# Reshaping a nanobody against a response regulator receiver domain

We began with a nanobody sitting against helices and neighbouring loops of its target, a response regulator receiver domain-containing protein. Nothing here was measured: the structures were computed, and every binding outcome was inferred from them.

Here is the target: MKAPAIISIIDDEENIRRGISSLLRSLGYEPRAFASAESFLASTAVDCACIVSDVHMDGMSGIDLFQTLTSRGSKVPFIFVTAFSDEVERLKLGHDVHVLPKPFKVDILIDCIEKATQPGG

And the starting nanobody: EVQLVESGGGVVQPGGSLRLSCAASGFTDEIGTVYWYRQAAGIERELIASIYRDRSLKYVDSVKGRFTISRDNSENTMYLQMNSLRAEDTGLYYCAALIRDGGIRVFYWGQGTLVTVSS

Modelled complex:
Amino acid sequence: MKAPAIISIIDDEENIRRGISSLLRSLGYEPRAFASAESFLASTAVDCACIVSDVHMDGMSGIDLFQTLTSRGSKVPFIFVTAFSDEVERLKLGHDVHVLPKPFKVDILIDCIEKATQPGG
Amino acid sequence: EVQLVESGGGVVQPGGSLRLSCAASGFTDEIGTVYWYRQAAGIERELIASIYRDRSLKYVDSVKGRFTISRDNSENTMYLQMNSLRAEDTGLYYCAALIRDGGIRVFYWGQGTLVTVSS
């Protein structure tokens, strides 16, 4: 029996966390939602299958989180969801990083997560 | 290499006080946000206090009015003053910081210092 893939959702807006969590659960994933990067980093969910994160949050930004995980050698796929996609694209974080605008198209988010959670990627 | 080293943990009676310290070293730019977490046995670490670069503060409800996070005039040392300690405050206390080094900000953990509140 295969355990569902854990998808971490980091966004300070409760409606976004709830909406993405409900969607992912309906597709057979195990969502783990966090209101902050600081809470995520304290959790066991850092070893998840994929991270979906906002960029601009109070305290630690999604970019700070990405750079922290990268500095630790993490290979966990990382998807940004942001109203300011141009800002993230200018950072040239690499082709393994996906950036989706807010509001995001559900189909595109699902496609990104499905590709990120498949072996051989 | 960036290091955060906590000190000041110990054994204290309920109602007592402790002052934890966190010394940061090994970076070129600056310390941004500083955090204190605690970890009771069998539980994930819990963020309990933050002090941002602009000196704004956040605390969880369970420590508000009892704990004070601060930074002193020596830039690289941060503190957690813990007053009116309760048995449920027992645990490992970690400092953490978002530190700019080489132009990027990275979150670092300290090693932890043990606080035991018992009669």

Numbering runs sequentially along each chain, without an antibody scheme. The binder's CDR3 laid L98, I104, R105, V106 and F107 across a target surface running from L41 and M60 to the helix bearing D64 through R72. In CDR1, Y35 met target E38, and in CDR2, Y52 rested on target G59. The framework joined in, with Y37, E44 and W109 along the target stretch from E38 to T44.

In each round, a script changed the running best, and only predicted improvements were carried forward.

## Round 1: I104Y and V106S

In CDR3, I104 lay against target Q67, and V106 against target T68 and S71. When I104Y and V106S were modelled, the complex was greatly destabilized. No reliable pose emerged. Added bulk at 104 or lost hydrophobic surface at 106 could have been responsible.

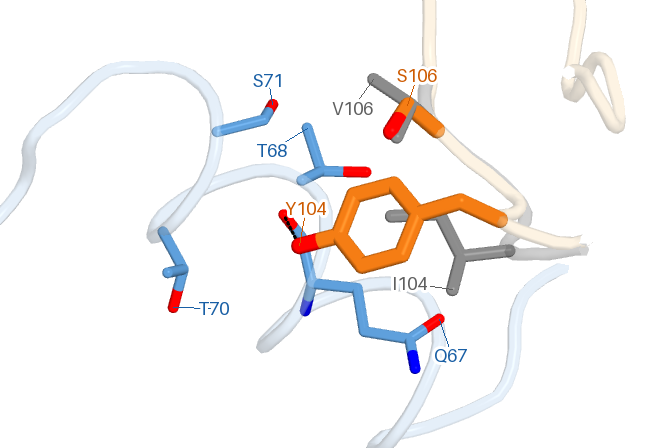
I104Y and V106S, old side chains gray and new orange, with target Q67, T68, T70 and S71 in blue. The close-ups each come from a single predicted structure, whose polar contacts are dashed; only those that persist from model to model count as bonds in the text.

## Round 2: F107M

CDR3's F107 nestled against target L41, M60 and T68, its backbone hydrogen bonding to target T68 and R72. Here was the call for F107M: predicted binding was sharply down. Methionine kept only the M60 contact and the backbone bond to T68. Its flexible chain probably filled this space less well than the flat ring.

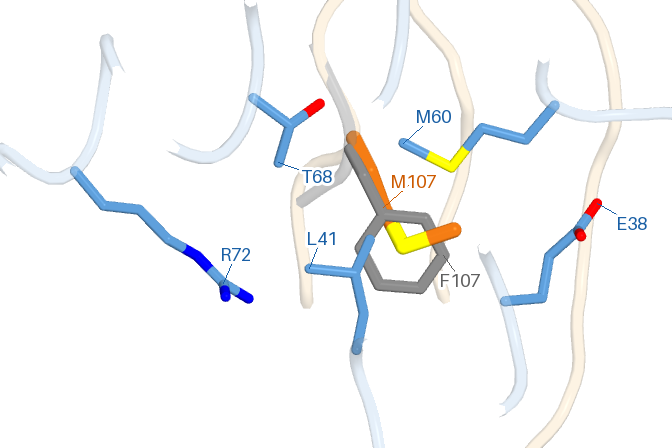
F107M with target E38, L41, M60, T68 and R72.

## Round 3: L98Y and V106T

Within CDR3, L98 touched target M60 and D64, while V106 touched target T68 and S71. The modelled variant with L98Y and V106T was seemingly a much weaker binder. It docked differently: Y98 met target E114 and hydrogen bonded to target T117 and Q118, and T106 met target K2. Either change may have spoiled the original fit.

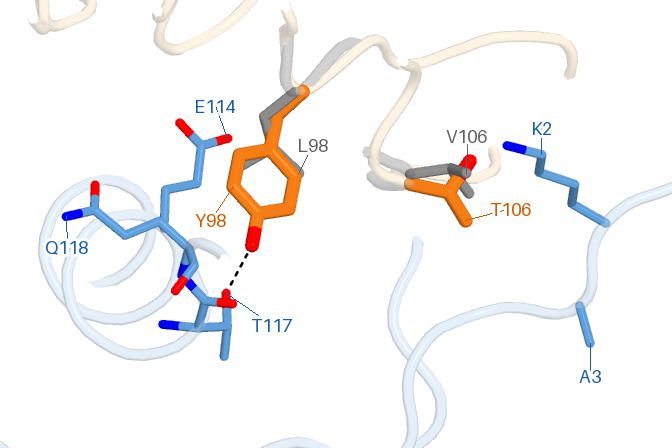
L98Y and V106T, the old binder overlaid on the new pose, with target K2, A3, E114, T117 and Q118.

## Round 4: Y35H and K58H

Y35 in CDR1 leaned on target E38 and hydrogen bonded to it, while K58 in CDR2 only grazed target D58. For predicted binding, Y35H with K58H was very harmful. The pose shifted, leaving H35 brushing target T117 through P119 and H58 without a steady partner. Binder E44 also lost contacts with target S43 and T44. Perhaps histidine was too short to replace tyrosine, though neither change was isolated.

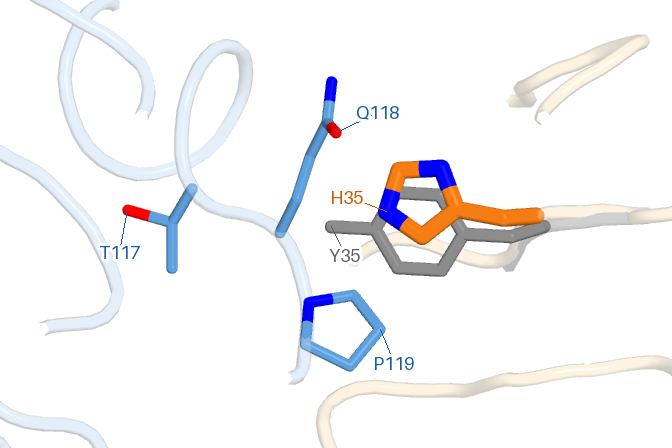
Y35H, the old binder overlaid on the new pose, with target T117, Q118 and P119.

## Round 5: R105F and F107L

In CDR3, R105 formed a salt bridge with target D64, and F107 covered target L41, M60 and T68. With R105F and F107L swapped in, the nanobody ended up a far weaker predicted binder. It could not be placed with confidence. Losing a polar partner for D64 and losing the ring at 107 may both have mattered.

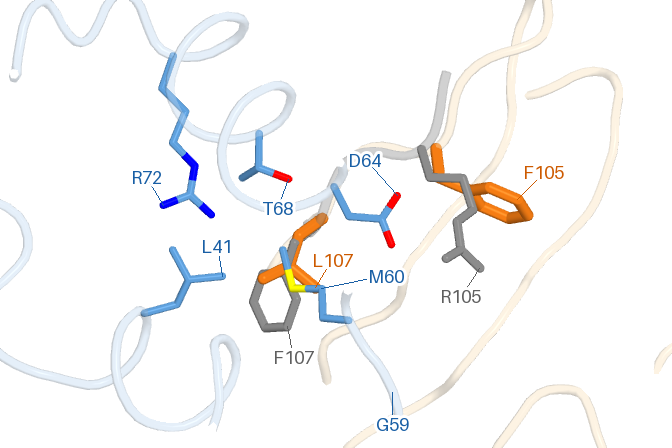
R105F and F107L, overlaid on the earlier pose, with target L41, G59, M60, D64, T68 and R72.

## Round 6: R105Y and V106P

R105 paired with target D64, and its neighbour V106 sat on target T68 and S71. Upon R105Y and V106P, the complex was predicted to form much less readily. The pose was uncertain. Tyrosine removed a charge and proline restricted the backbone, and either could have unsettled CDR3.

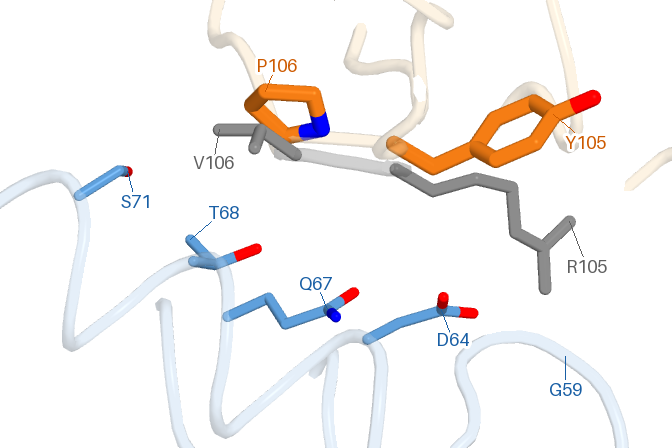
R105Y and V106P with target G59, D64, Q67, T68 and S71.

## Round 7: Y35R

This change put a positive charge where Y35 had hydrogen bonded to the target's acidic E38. When Y35R was modelled, the complex was severely destabilized. There was no trustworthy pose in which to look for a salt bridge. Tyrosine's shape and hydroxyl apparently mattered more than an opposite charge.

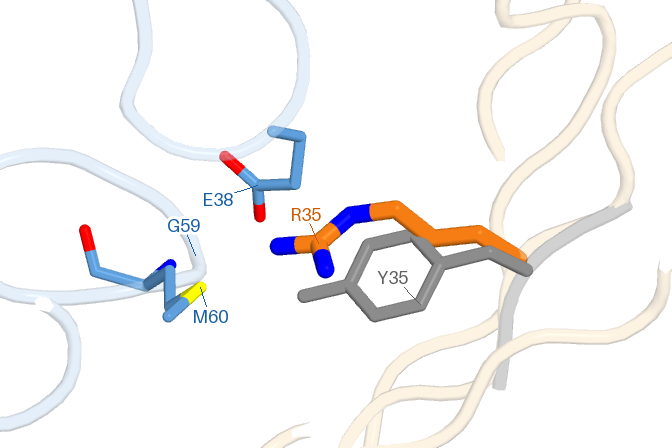
Y35R, overlaid on the earlier pose, with target E38, G59 and M60.

## Round 8: Y52K and V106I

CDR2's Y52 rested on target G59, and CDR3's V106 on target T68 and S71. The call for Y52K with V106I: predicted binding was up. K52 formed a salt bridge with target D58, as did the binder's unchanged K58, while I106 reached target Q67. Charge pairing and a larger hydrophobic side chain may each have helped. Both changes entered the running best.

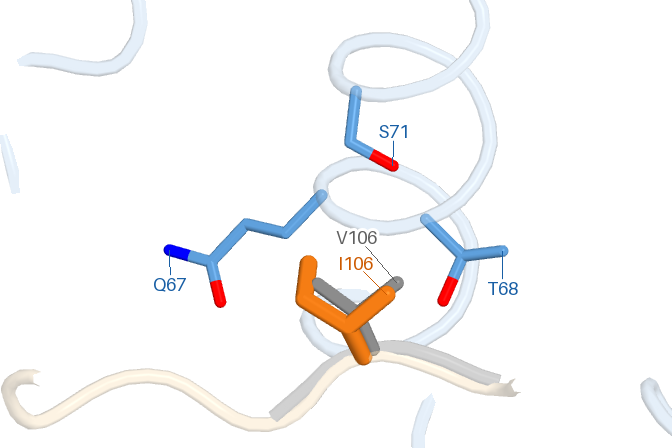
V106I with target Q67, T68 and S71.

## Round 9: Y35K and I106L

Y35 still held target E38, and the new I106 touched target Q67. Modelled with the target, the variant carrying Y35K and I106L seemed a far weaker binder. It found no dependable pose. That echoed Y35R, although leucine's different branching could also have contributed.

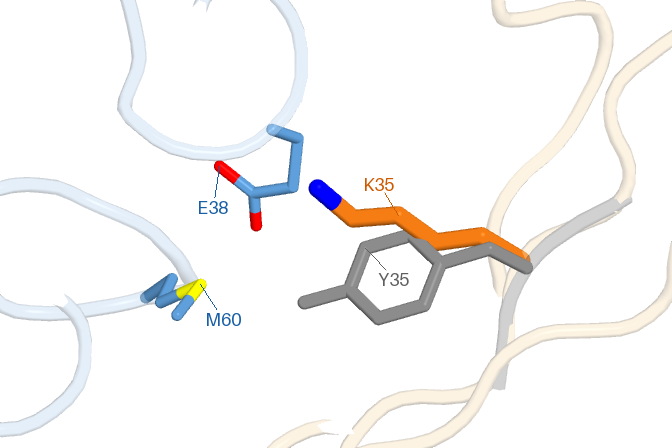
Y35K, overlaid on the earlier pose, with target E38 and M60.

## Round 10: R55G

R55 in CDR2 had no lasting contact with the target. For predicted binding, R55G was inconsequential. Glycine made no steady contact either, suggesting that this side chain contributed little. The running best kept arginine.

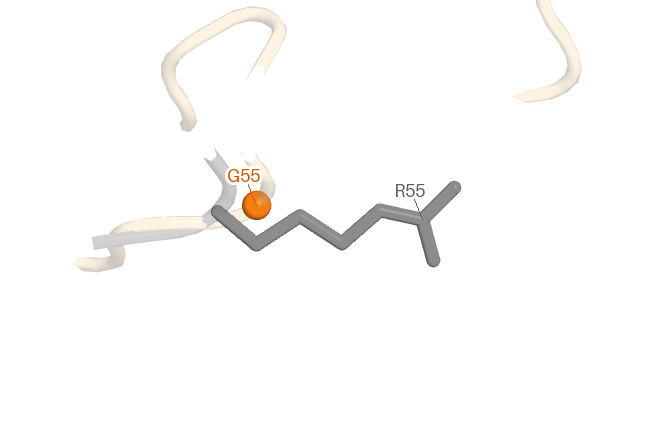
R55G, with no target residue close enough to draw.

## Round 11: G32V

G32 in CDR1 likewise had no steady partner on the target. With G32V swapped in, the nanobody ended up a stronger predicted binder and became the running best. Valine did not engage the target itself, but binder I106 gained contact with target S71. An indirect effect on loop shape was possible, though the contacts left the cause unexplained.

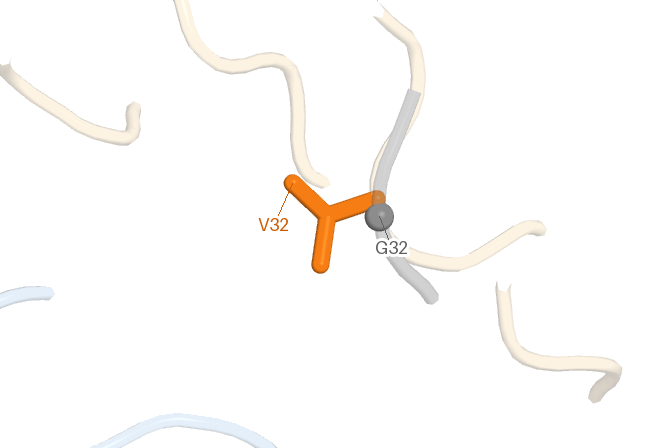
G32V, with no target residue within drawing range.

## Round 12: I104P

I104 in CDR3 lay against target Q67. Upon I104P, the modelled complex formed about as readily. Proline preserved that contact, so a compact nonpolar side chain appeared sufficient. Isoleucine stayed.

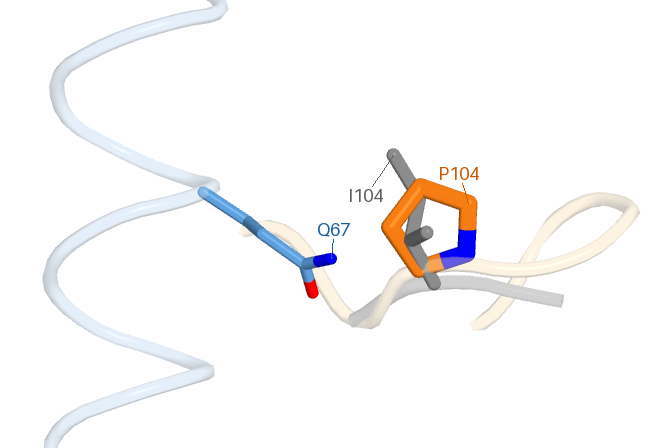
I104P with target Q67.

## Round 13: K52S and F107L

K52 paired with target D58, while F107 spanned target L41, M60 and T68. When K52S and F107L were modelled, the complex was destabilized. S52 had no steady contact, and binder K58 also lost its bridge to D58. L107 kept the backbone bonds but no longer pressed against T68. Binder I106 left target Q67, although binder R45 picked up target A42. The cost could have come from either change.

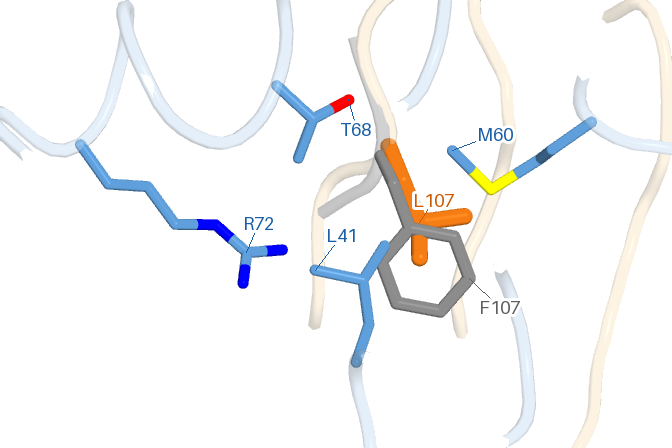
F107L with target L41, M60, T68 and R72.

## Round 14: R105P

R105 both lay against target D64 and paired with its charge. The call for R105P: predicted binding was down. Proline still touched D64 but offered it no polar bond, a likely source of the loss, perhaps alongside backbone stiffening.

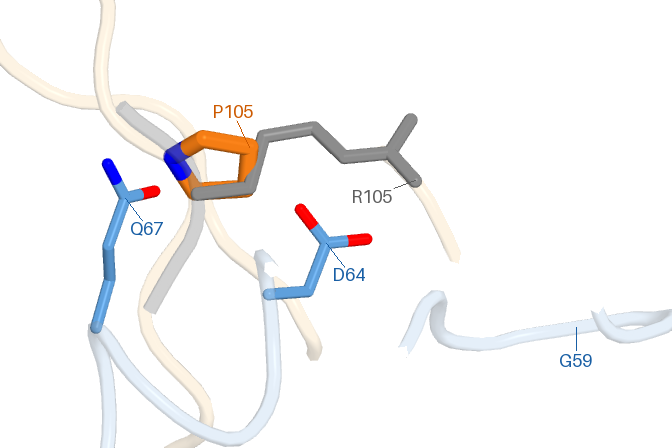
R105P with target G59, D64 and Q67.

## Round 15: F107W

This change enlarged the ring lying against target L41, M60 and T68. The modelled F107W variant was seemingly a much weaker binder. No convincing pose emerged, so we could only infer that tryptophan was too bulky for the space.

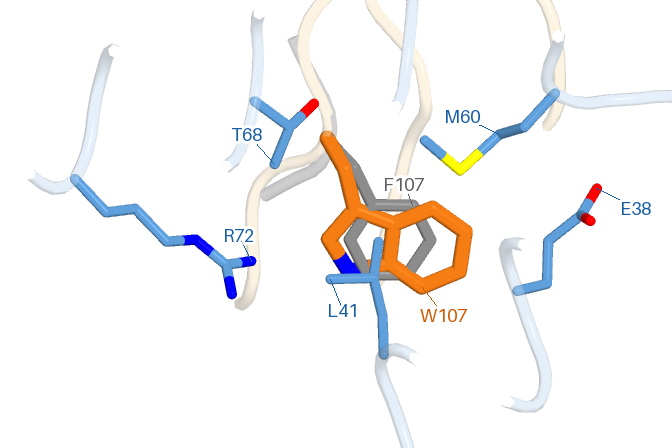
F107W with target E38, L41, M60, T68 and R72.

## Round 16: F107H

Here a smaller, polar ring replaced F107 over target L41, M60 and T68. For predicted binding, F107H made little difference. Histidine preserved the packing and backbone bonds and added a hydrogen bond to target R72, while binder R45 reached target A42. A flat ring of similar size seemed to be enough. Phenylalanine stayed.

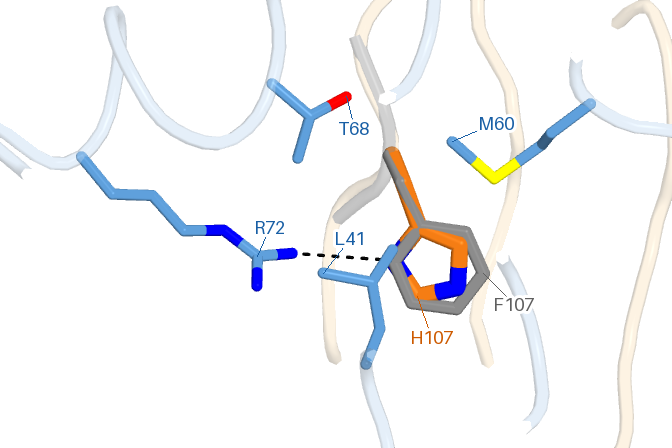
F107H with target L41, M60, T68 and R72.

## Round 17: R105N

We returned to R105 and its salt bridge with target D64. With R105N swapped in, the nanobody was predicted to bind much like the running best. Asparagine touched D64 and hydrogen bonded to it. Set beside proline, this suggested that a polar bond mattered more than a full charge. Arginine was retained.

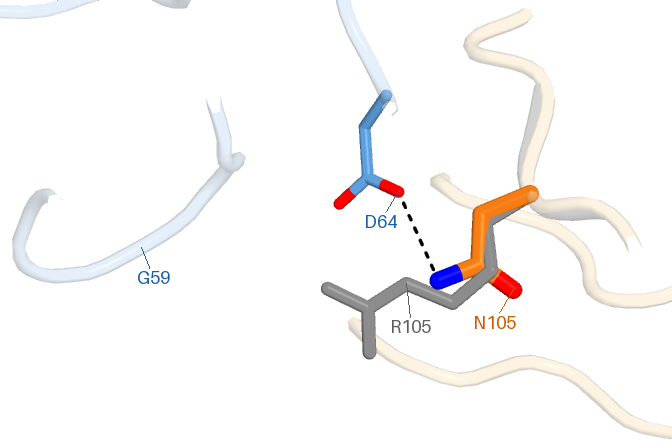
R105N with target G59 and D64.

## Round 18: F107S

A short hydroxyl-bearing side chain replaced the ring that covered target L41, M60 and T68. Upon F107S, the computed complex formed far less readily. Serine kept the backbone bonds but packed only against M60, and binder I106 lost target Q67. Backbone bonding apparently could not make up for the missing ring.

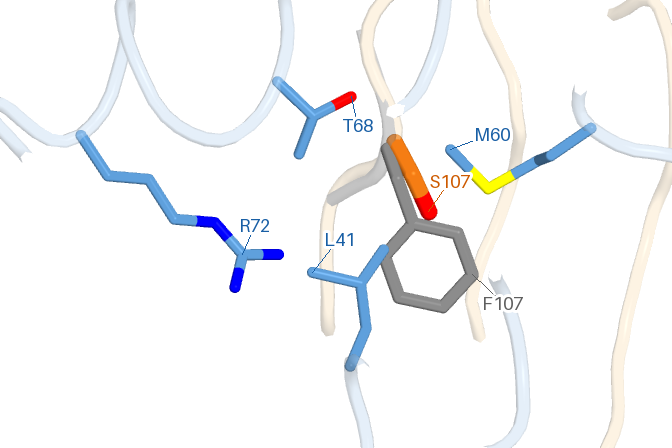
F107S with target L41, M60, T68 and R72.

## Round 19: R53D and L57T

Neither R53 nor L57 in CDR2 touched the target consistently. When R53D and L57T were modelled, the complex was essentially unaffected. The replacements also lacked steady contacts, probably explaining why even a charge reversal was tolerated. Neither was kept.

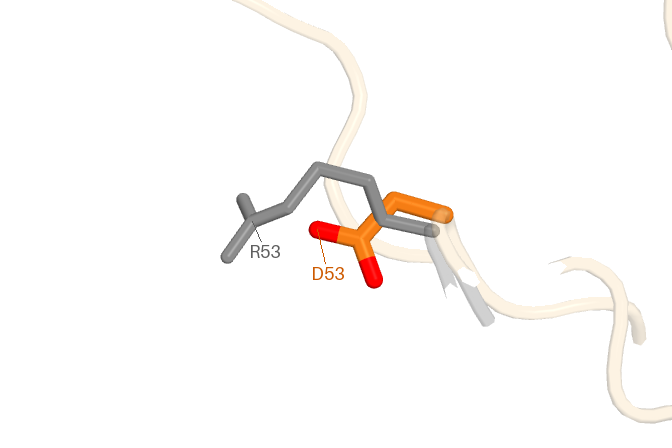
R53D, with no target residue near enough to show.

## The overall best: G32V, Y52K and V106I

The best design carried G32V, Y52K and V106I. Its predicted binding was far better than the start's, and its interface was modelled with confidence.

Here is its sequence: EVQLVESGGGVVQPGGSLRLSCAASGFTDEIVTVYWYRQAAGIERELIASIKRDRSLKYVDSVKGRFTISRDNSENTMYLQMNSLRAEDTGLYYCAALIRDGGIRIFYWGQGTLVTVSS

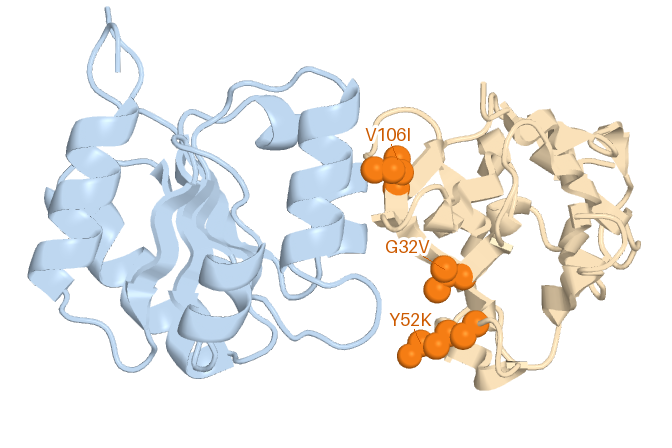
The final complex, target pale blue and binder pale orange, with side chains that differ from the start as orange spheres.

So what does this target want? The predictions favored a medium-sized flat ring at binder position 107, phenylalanine or histidine, over target L41, M60 and T68. They favored tyrosine at 35 against target E38, and arginine or asparagine at 105 as a polar partner for target D64. Lysine at 52, facing target D58, and isoleucine at 106, along the target's helix, were favored as a pair. Valine at 32 helped without steady target contact.

Binder L98 and framework residues Y37, E44 and W109 completed the interface, though none was tested alone. There was room for proline at 104 and for the changes tried at 53, 55 and 57.

The predictions argued against methionine, serine or tryptophan at 107, against proline at 105, and against trading Y35 for a positive charge simply because the target offers an acid nearby.